# Nanobody edits against an Erwiniaceae excisionase

The target is an excisionase from Erwiniaceae.

Target sequence: MINLECVPISMYCRATGESIEVINKRVRTGIWQEGRHVLRIYGVRERWIDLAAVDEWARKSRPSKDFEPNWAALDDH

Starting nanobody (VHH), numbered sequentially along the chain: QVQLVESGGGLVQAGGSLRLSCAASGSISYILRAGWYRQAPGKQRELVAAITLPGYTKYADSVKGRFTLSRDNAKNTVYLQMNSLKPEDTAVYYCNVMDFDEYWGQGTQVTVSS

Folding the sequences together gives this model.
């Protein structure tokens, strides 16, 4: 079942300033899981981010400087 | 339909404190980013403070150590505690919130007199 509070990975990265490589590293190192935080949807090429799963994870975690956003990329207003 | 309601601005003497609040009304999903921007007359709007869904925070250099951003996810509310205010902090402060869409508050005036 697809959670209605999911966004395309490109939108997630734009909004948060996180890169695709940061997300890939979280999955590769087991911090995030395919099928839970990062989703592949049948018929859709782009991966999606489950925001509820990320929120749950964030409440239990501390930010790491290894994953810090690119704040300069968020300044476009 | 989401509206952001800002409050807590006003006139304060230098060295004083104010606490800005930004409450989201309506149906909003998970907040990807929330923060405060400010714009003084004749100047460009600048980021004051922001927080992302994973919990990373950013502060403008000019406010570090004096301003504290916090959020109450149960109330869909973002706060900016402003301490040790200076005349240079005088500006209109705008709340900014992003879920699927980006929302801006109407702005609240903060005036710091010497």

All structures and binding effects here are computed, and however plausible they look, none has been measured.

## Step 1: S29→N

The predicted verdict on S29→N is neutral for binding. In the binder's CDR1, S29 only grazes target E5, a loop residue. Asparagine lies against E5 and hydrogen-bonds to it, but a bond at an exposed site may gain little over bonds to water. The starting sequence remains the working design.

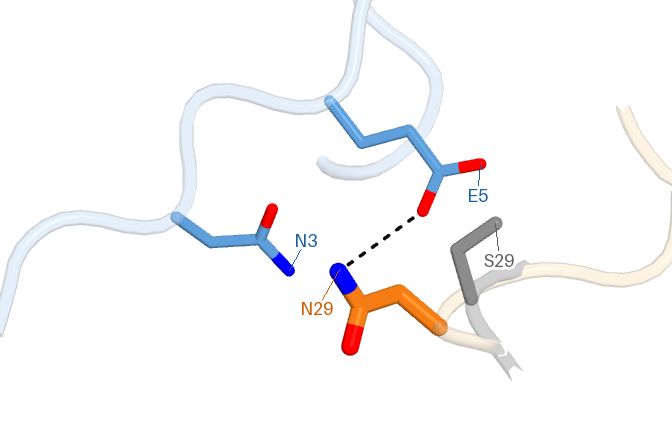
S29→N beside target N3 and E5, with the old side chain in gray, the new one in orange and target residues in blue. Only one of the repeated predictions is pictured each time, with dashes for its possible hydrogen bonds; the discussion ignores those that don't recur across predictions.

## Step 2: G55→M

Carrying G55→M, the binder is predicted to bind less well than the working design. G55 in CDR2 makes only glancing contact with target P63, and the methionine variant cannot be placed reliably on the target. The loop may need glycine's small size or its freedom to adopt unusual backbone angles. The edit is dropped.

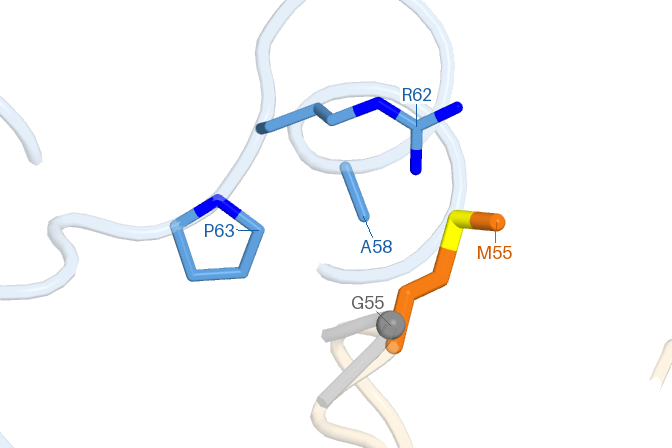
G55→M with target A58, R62 and P63.

## Step 3: T52→V and Y56→W

Predicted affinity for T52→V with Y56→W is sharply down. In CDR2, T52 rests against target T16 and W71. Its neighbor Y56 lies along a target loop, meeting P63, S64, F67, E68, P69 and W71, and hydrogen-bonds to the S64 backbone.

The edits remove a hydroxyl from each position and enlarge the ring at 56. No dependable complex emerges, and this step cannot divide the loss between them. Neither is kept.

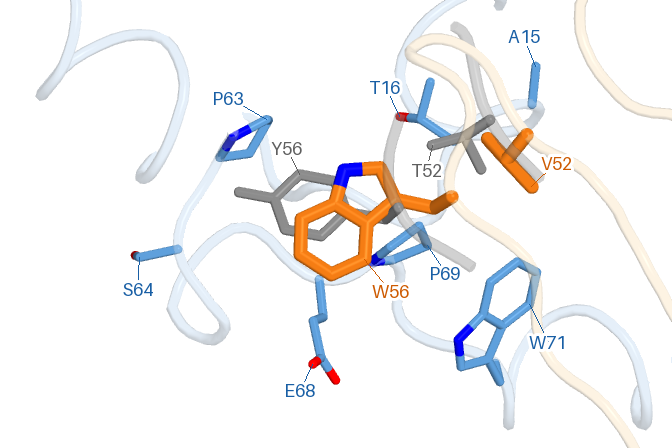
T52→V and Y56→W with target T16, P63, S64, P69 and W71.

## Step 4: Y56→L

For Y56→L, the model expects binding to fall steeply. Leucine is hydrophobic, but it has neither tyrosine's broad, flat face for the target's proline-containing loop nor a polar group for the backbone of target S64. The variant's binding mode is uncertain, which suggests that hydrophobicity alone is not enough here. Y56 stays.

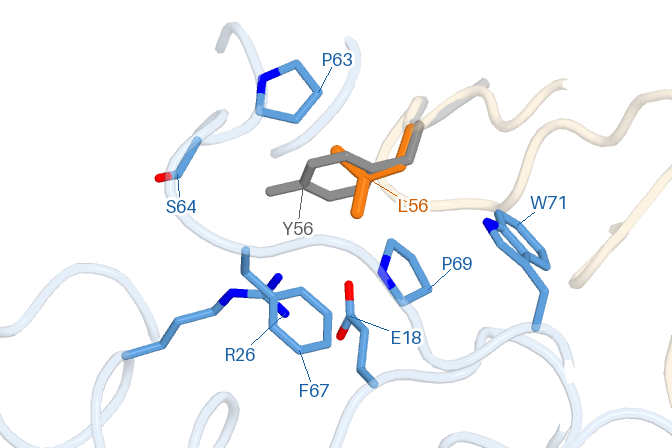
Y56→L with target P63, S64, F67, P69 and W71.

## Step 5: Y56→W

The Y56→W variant probably binds less strongly, according to the model. Tryptophan covers the same target residues as tyrosine and also reaches K65, but the hydrogen bond to the S64 backbone disappears. An aromatic ring seems to preserve the fit better than leucine does, though the added surface apparently cannot replace that bond. The working design is unchanged.

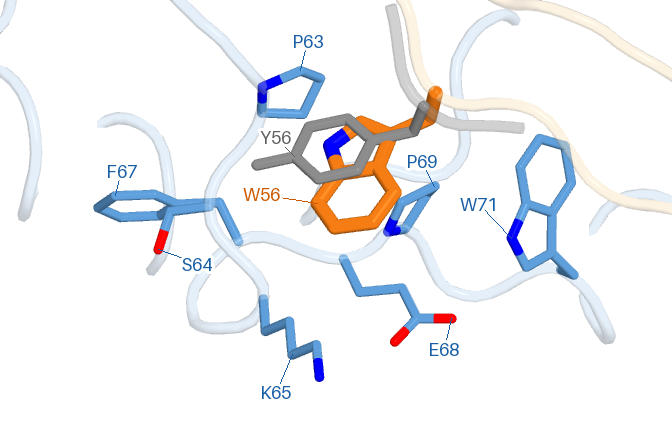
Y56→W with target P63, S64, K65, F67, P69 and W71.

## Step 6: P54→N and E102→Q

In silico, affinity with P54→N and E102→Q declines greatly relative to the working design. P54 in CDR2 lightly brushes target Y12, E18, W57, A58 and P63, while E102 in CDR3 hydrogen-bonds to the target's last residue, H77.

Asparagine removes proline's restraint on the backbone, and glutamine removes a negative charge. Either could matter, but without a trustworthy model of the complex the cause stays open. Both edits are discarded.

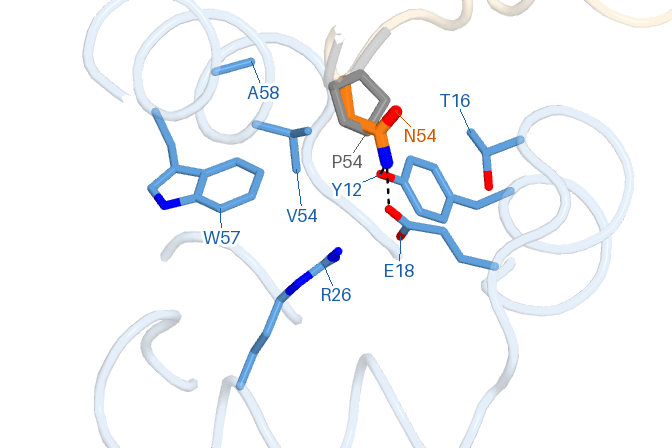
P54→N with target Y12, E18, W57 and A58.

## Step 7: K58→R

K58→R is judged neutral for predicted binding. The binder's K58, in CDR2, leans on target W71. Arginine keeps that contact and adds a salt bridge to target D75. The cost of stripping water from both charges may cancel the benefit of pairing them. The working design keeps lysine.

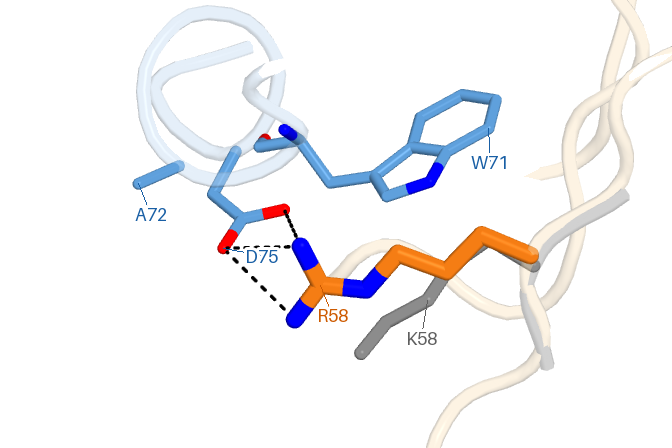
K58→R with target W71, A72 and D75.

## Step 8: R33→Y and Y56→G

With R33→Y and Y56→G, the binder is severely impaired in predicted binding. R33 in CDR1 hydrogen-bonds to the backbone of target A15 and touches target L74, both in helices. Tyrosine there lacks arginine's charged, hydrogen-donating tip, and glycine at 56 leaves no side chain to meet the target loop.

The model finds no convincing placement. Losing Y56 could be enough to explain this, so the step says little about R33 alone. Neither edit is retained.

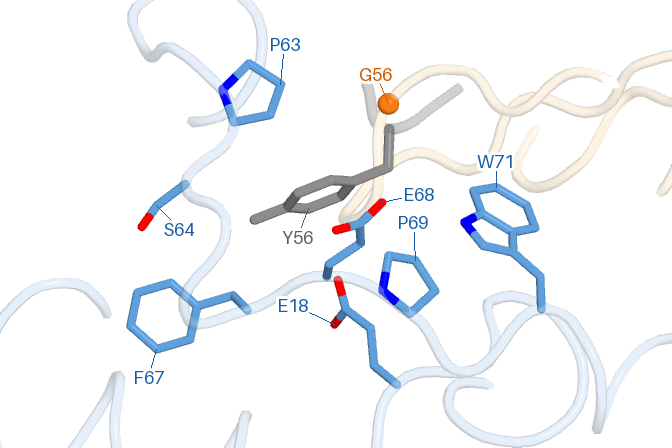
Y56→G, with the variant laid onto the earlier design's pose, near target P63, S64, F67, P69 and W71.

## Step 9: D99→L

Predicted affinity for D99→L is up. This CDR3 position only skims target M11, both before and after the edit, so the contacts do not explain the gain. Removing a negative charge near an acidic target might help, as might a change in the binder's own loop. D99→L joins the working design.

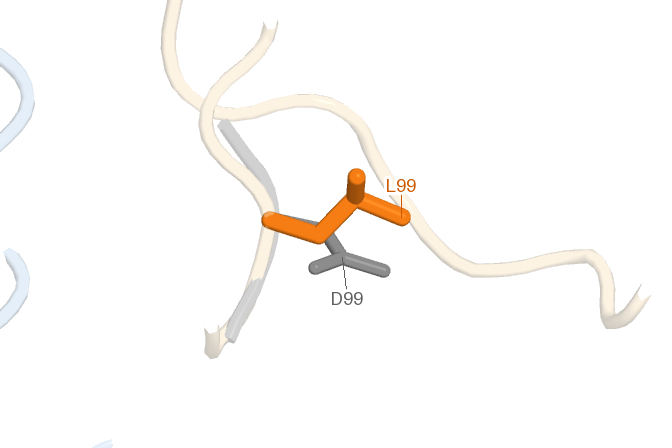
D99→L, with no target residue close enough to be drawn.

## Step 10: T52→N and T57→I

For T52→N with T57→I, the model expects binding to rise. In CDR2, N52 keeps threonine's contacts with target T16 and W71 and adds a hydrogen bond to the T16 backbone. Binder L32 also gains contact with T16. Position 57 is only marginally in touch with target W71, whether it holds threonine or isoleucine.

Asparagine's amide reaches farther than threonine's hydroxyl and suits an accessible backbone group on the target helix. That is a plausible source of the gain, but neither edit is tested alone. Both are carried forward alongside L99.

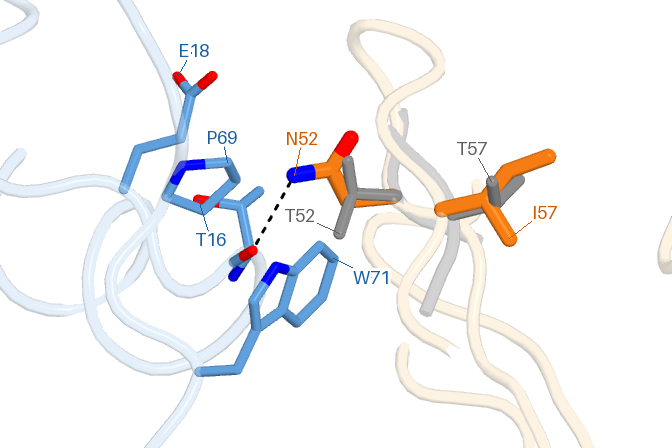
T52→N and T57→I with target T16, E18, P69 and W71.

## Step 11: Y30→M

The Y30→M variant is modelled as binding less strongly. Y30 in CDR1 spans target E5 and the helical residues L51, A52 and D55. Methionine holds on to L51 and D55 but loses E5 and A52. A narrow, flexible chain appears to cover this patch less well than a ring, and tyrosine stays.

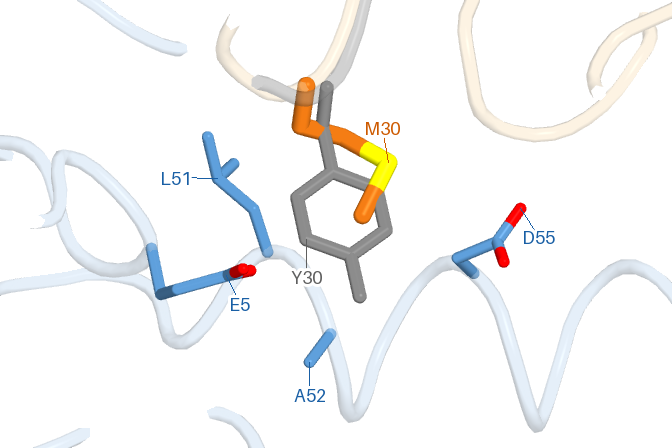
Y30→M with target E5, L51, A52 and D55.

## Step 12: A50→S and Y56→E

Computed affinity with A50→S and Y56→E declines relative to the working design. In CDR2, A50 just reaches target W71 and L74, whereas serine makes no consistent contact. Glutamate at 56 gives up tyrosine's hold on the target loop and puts a negative charge near target E18.

The binder also shifts on the target. Its R33 loses target L74, and its framework Y37 loses both a hydrogen bond to the L74 backbone and contact with target H77. The missing ring and charge repulsion are likely contributors, though serine's share is unknown. Both edits are set aside.

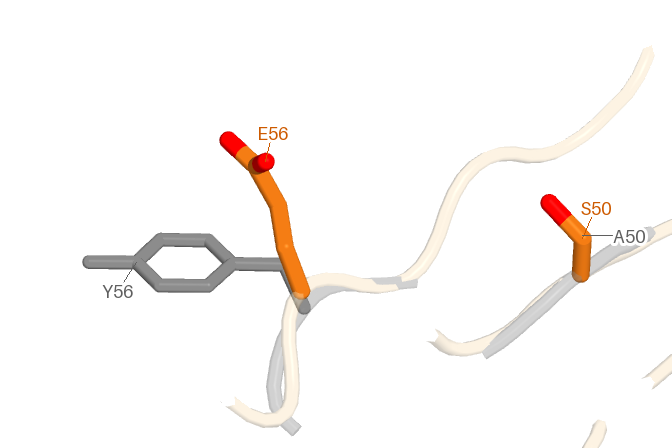
A50→S and Y56→E, with the old binder laid onto the new pose and no target residue close enough to be drawn.

## Step 13: P54→F

The predicted verdict on P54→F is strongly destabilizing for binding. In the working design, P54 nestles against target E18 and W57. With phenylalanine, the model cannot settle on a complex. The large ring may not fit, or CDR2 may depend on proline to hold its shape. P54 is retained.

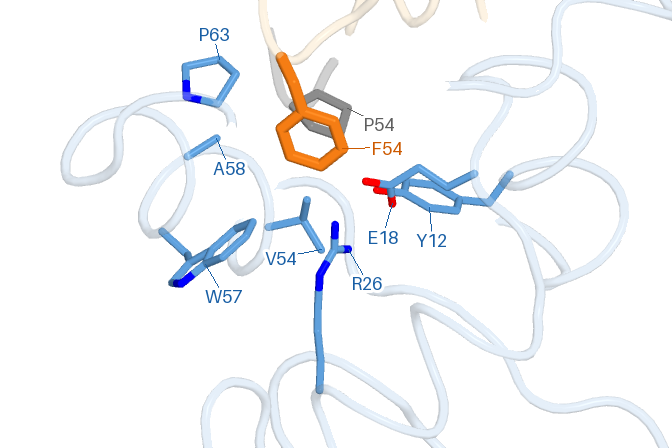
P54→F with target Y12, E18, W57, A58 and P63.

## Step 14: L32→D and L53→W

Carrying L32→D and L53→W, the binder is expected to bind far more weakly. L32 in CDR1 sits against target A15, T16 and L51, and L53 in CDR2 against target V54 and D55, all in helices.

Aspartate brings a charge to a mostly nonpolar patch, while tryptophan demands much more room than leucine. No reliable arrangement is found, and either edit could be responsible. Both leucines stay.

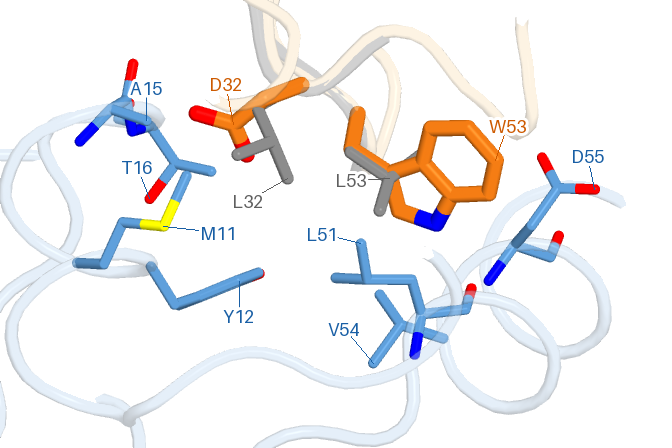
L32→D and L53→W, with the variant laid onto the earlier design's pose, near target A15, T16, L51, V54 and D55.

## Step 15: Y56→W and E102→T

Predicted affinity for Y56→W with E102→T is far down. W56 again reaches target K65 and lacks the bond to the S64 backbone, and this time it also loses target E68 and W71. The shorter T102 still hydrogen-bonds to target H77, now through that residue's backbone.

Binder R33 gains contact with target W71, but framework Y37 and L47 lose their hold on the target's tail, Y37 at L74 and H77 and L47 at L74. The drop exceeds that of Y56→W alone, hinting that E102 matters, although the working design has changed since then. Neither edit is adopted.

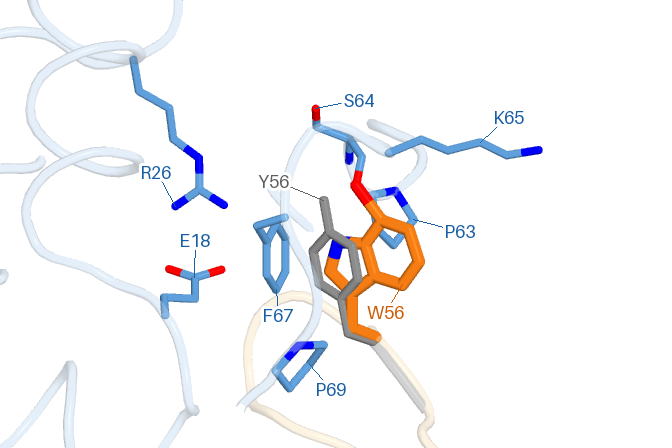
Y56→W with target P63, S64, K65, F67 and P69.

## Step 16: P54→V and G55→E

For P54→V with G55→E, the model expects a large fall in binding. Valine preserves proline's contacts with target E18 and W57. Position 55 exchanges a faint contact with target P63 for one with R59, and binder S29 gains a hydrogen bond to target E5.

These contacts do not account for the loss. A proline followed by glycine often forms a tight turn, so disturbing the shape of CDR2 would fit this result and the other edits at both positions. The working design keeps P54 and G55.

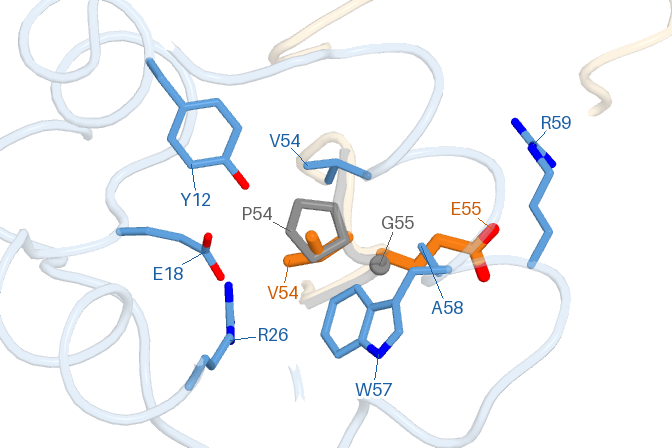
P54→V and G55→E with target E18, W57, A58 and R59.

## Step 17: Y30→R and N52→T

The variant with Y30→R and N52→T is predicted to bind less strongly. R30 still lies against target L51, A52 and D55, forms a salt bridge with D55 and makes a backbone hydrogen bond with E5. However, it no longer rests against E5, and its positive charge comes close to target R59.

Returning to T52 removes the bond to the backbone of target T16. Binder L32 also loses target T16, and binder P54 loses target W57. This is consistent with a useful role for N52, but the two edits cannot be separated. Neither is carried forward.

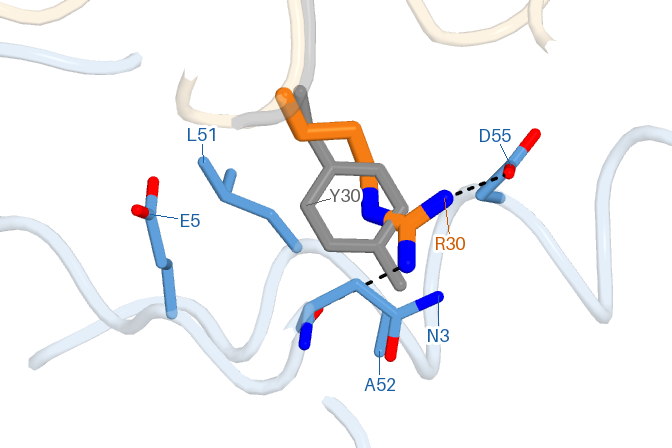
Y30→R with target E5, L51, A52 and D55.

## The resulting design

The best design overall carries T52→N, T57→I and D99→L. It is predicted to bind far better than the starting nanobody, and its modelled interface is moderately confident.

Final sequence: QVQLVESGGGLVQAGGSLRLSCAASGSISYILRAGWYRQAPGKQRELVAAINLPGYIKYADSVKGRFTLSRDNAKNTVYLQMNSLKPEDTAVYYCNVMLFDEYWGQGTQVTVSS

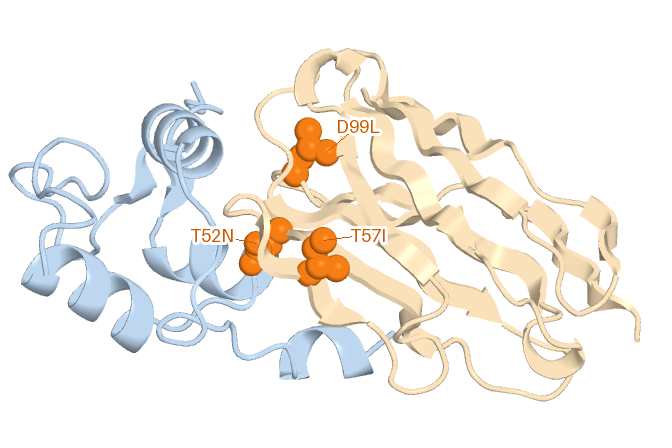
The whole final complex, with the target in pale blue, the binder in pale orange and the side chains that differ from the start as orange spheres.

## What this target wants from a binder

The predictions favor an interface built around CDR2. Position 56 does best as tyrosine, whose ring lies along the target loop from P63 to W71 and which hydrogen-bonds to the S64 backbone. Proline and glycine are preferred at 54 and 55, probably for loop shape. Asparagine at 52 bonds to the backbone of target T16 and is favored together with isoleucine at 57.

On the target's helices, the models favor the aromatic Y30 over L51, A52 and D55, and leucine over aspartate at nearby binder position 99, for reasons the contacts leave unclear. Binder L32, L53, M98 and F100 supply nonpolar contact, and R33 bonds to the backbone of target R14 and A15. The target's tail, at L74 and H77, is held by E102 and framework Y37, L47 and W104. These supporting residues are not tested singly, so their individual importance is uncertain.

The predictions argue against replacing Y56, trading the Y30 ring for a flexible chain, or disturbing P54 and G55. More tentatively, they discourage charge or extra bulk on the leucine-covered patch, and like charges near target E18 or R59. An added hydrogen bond or salt bridge, as at binder positions 29 and 58, does not by itself bring a predicted gain.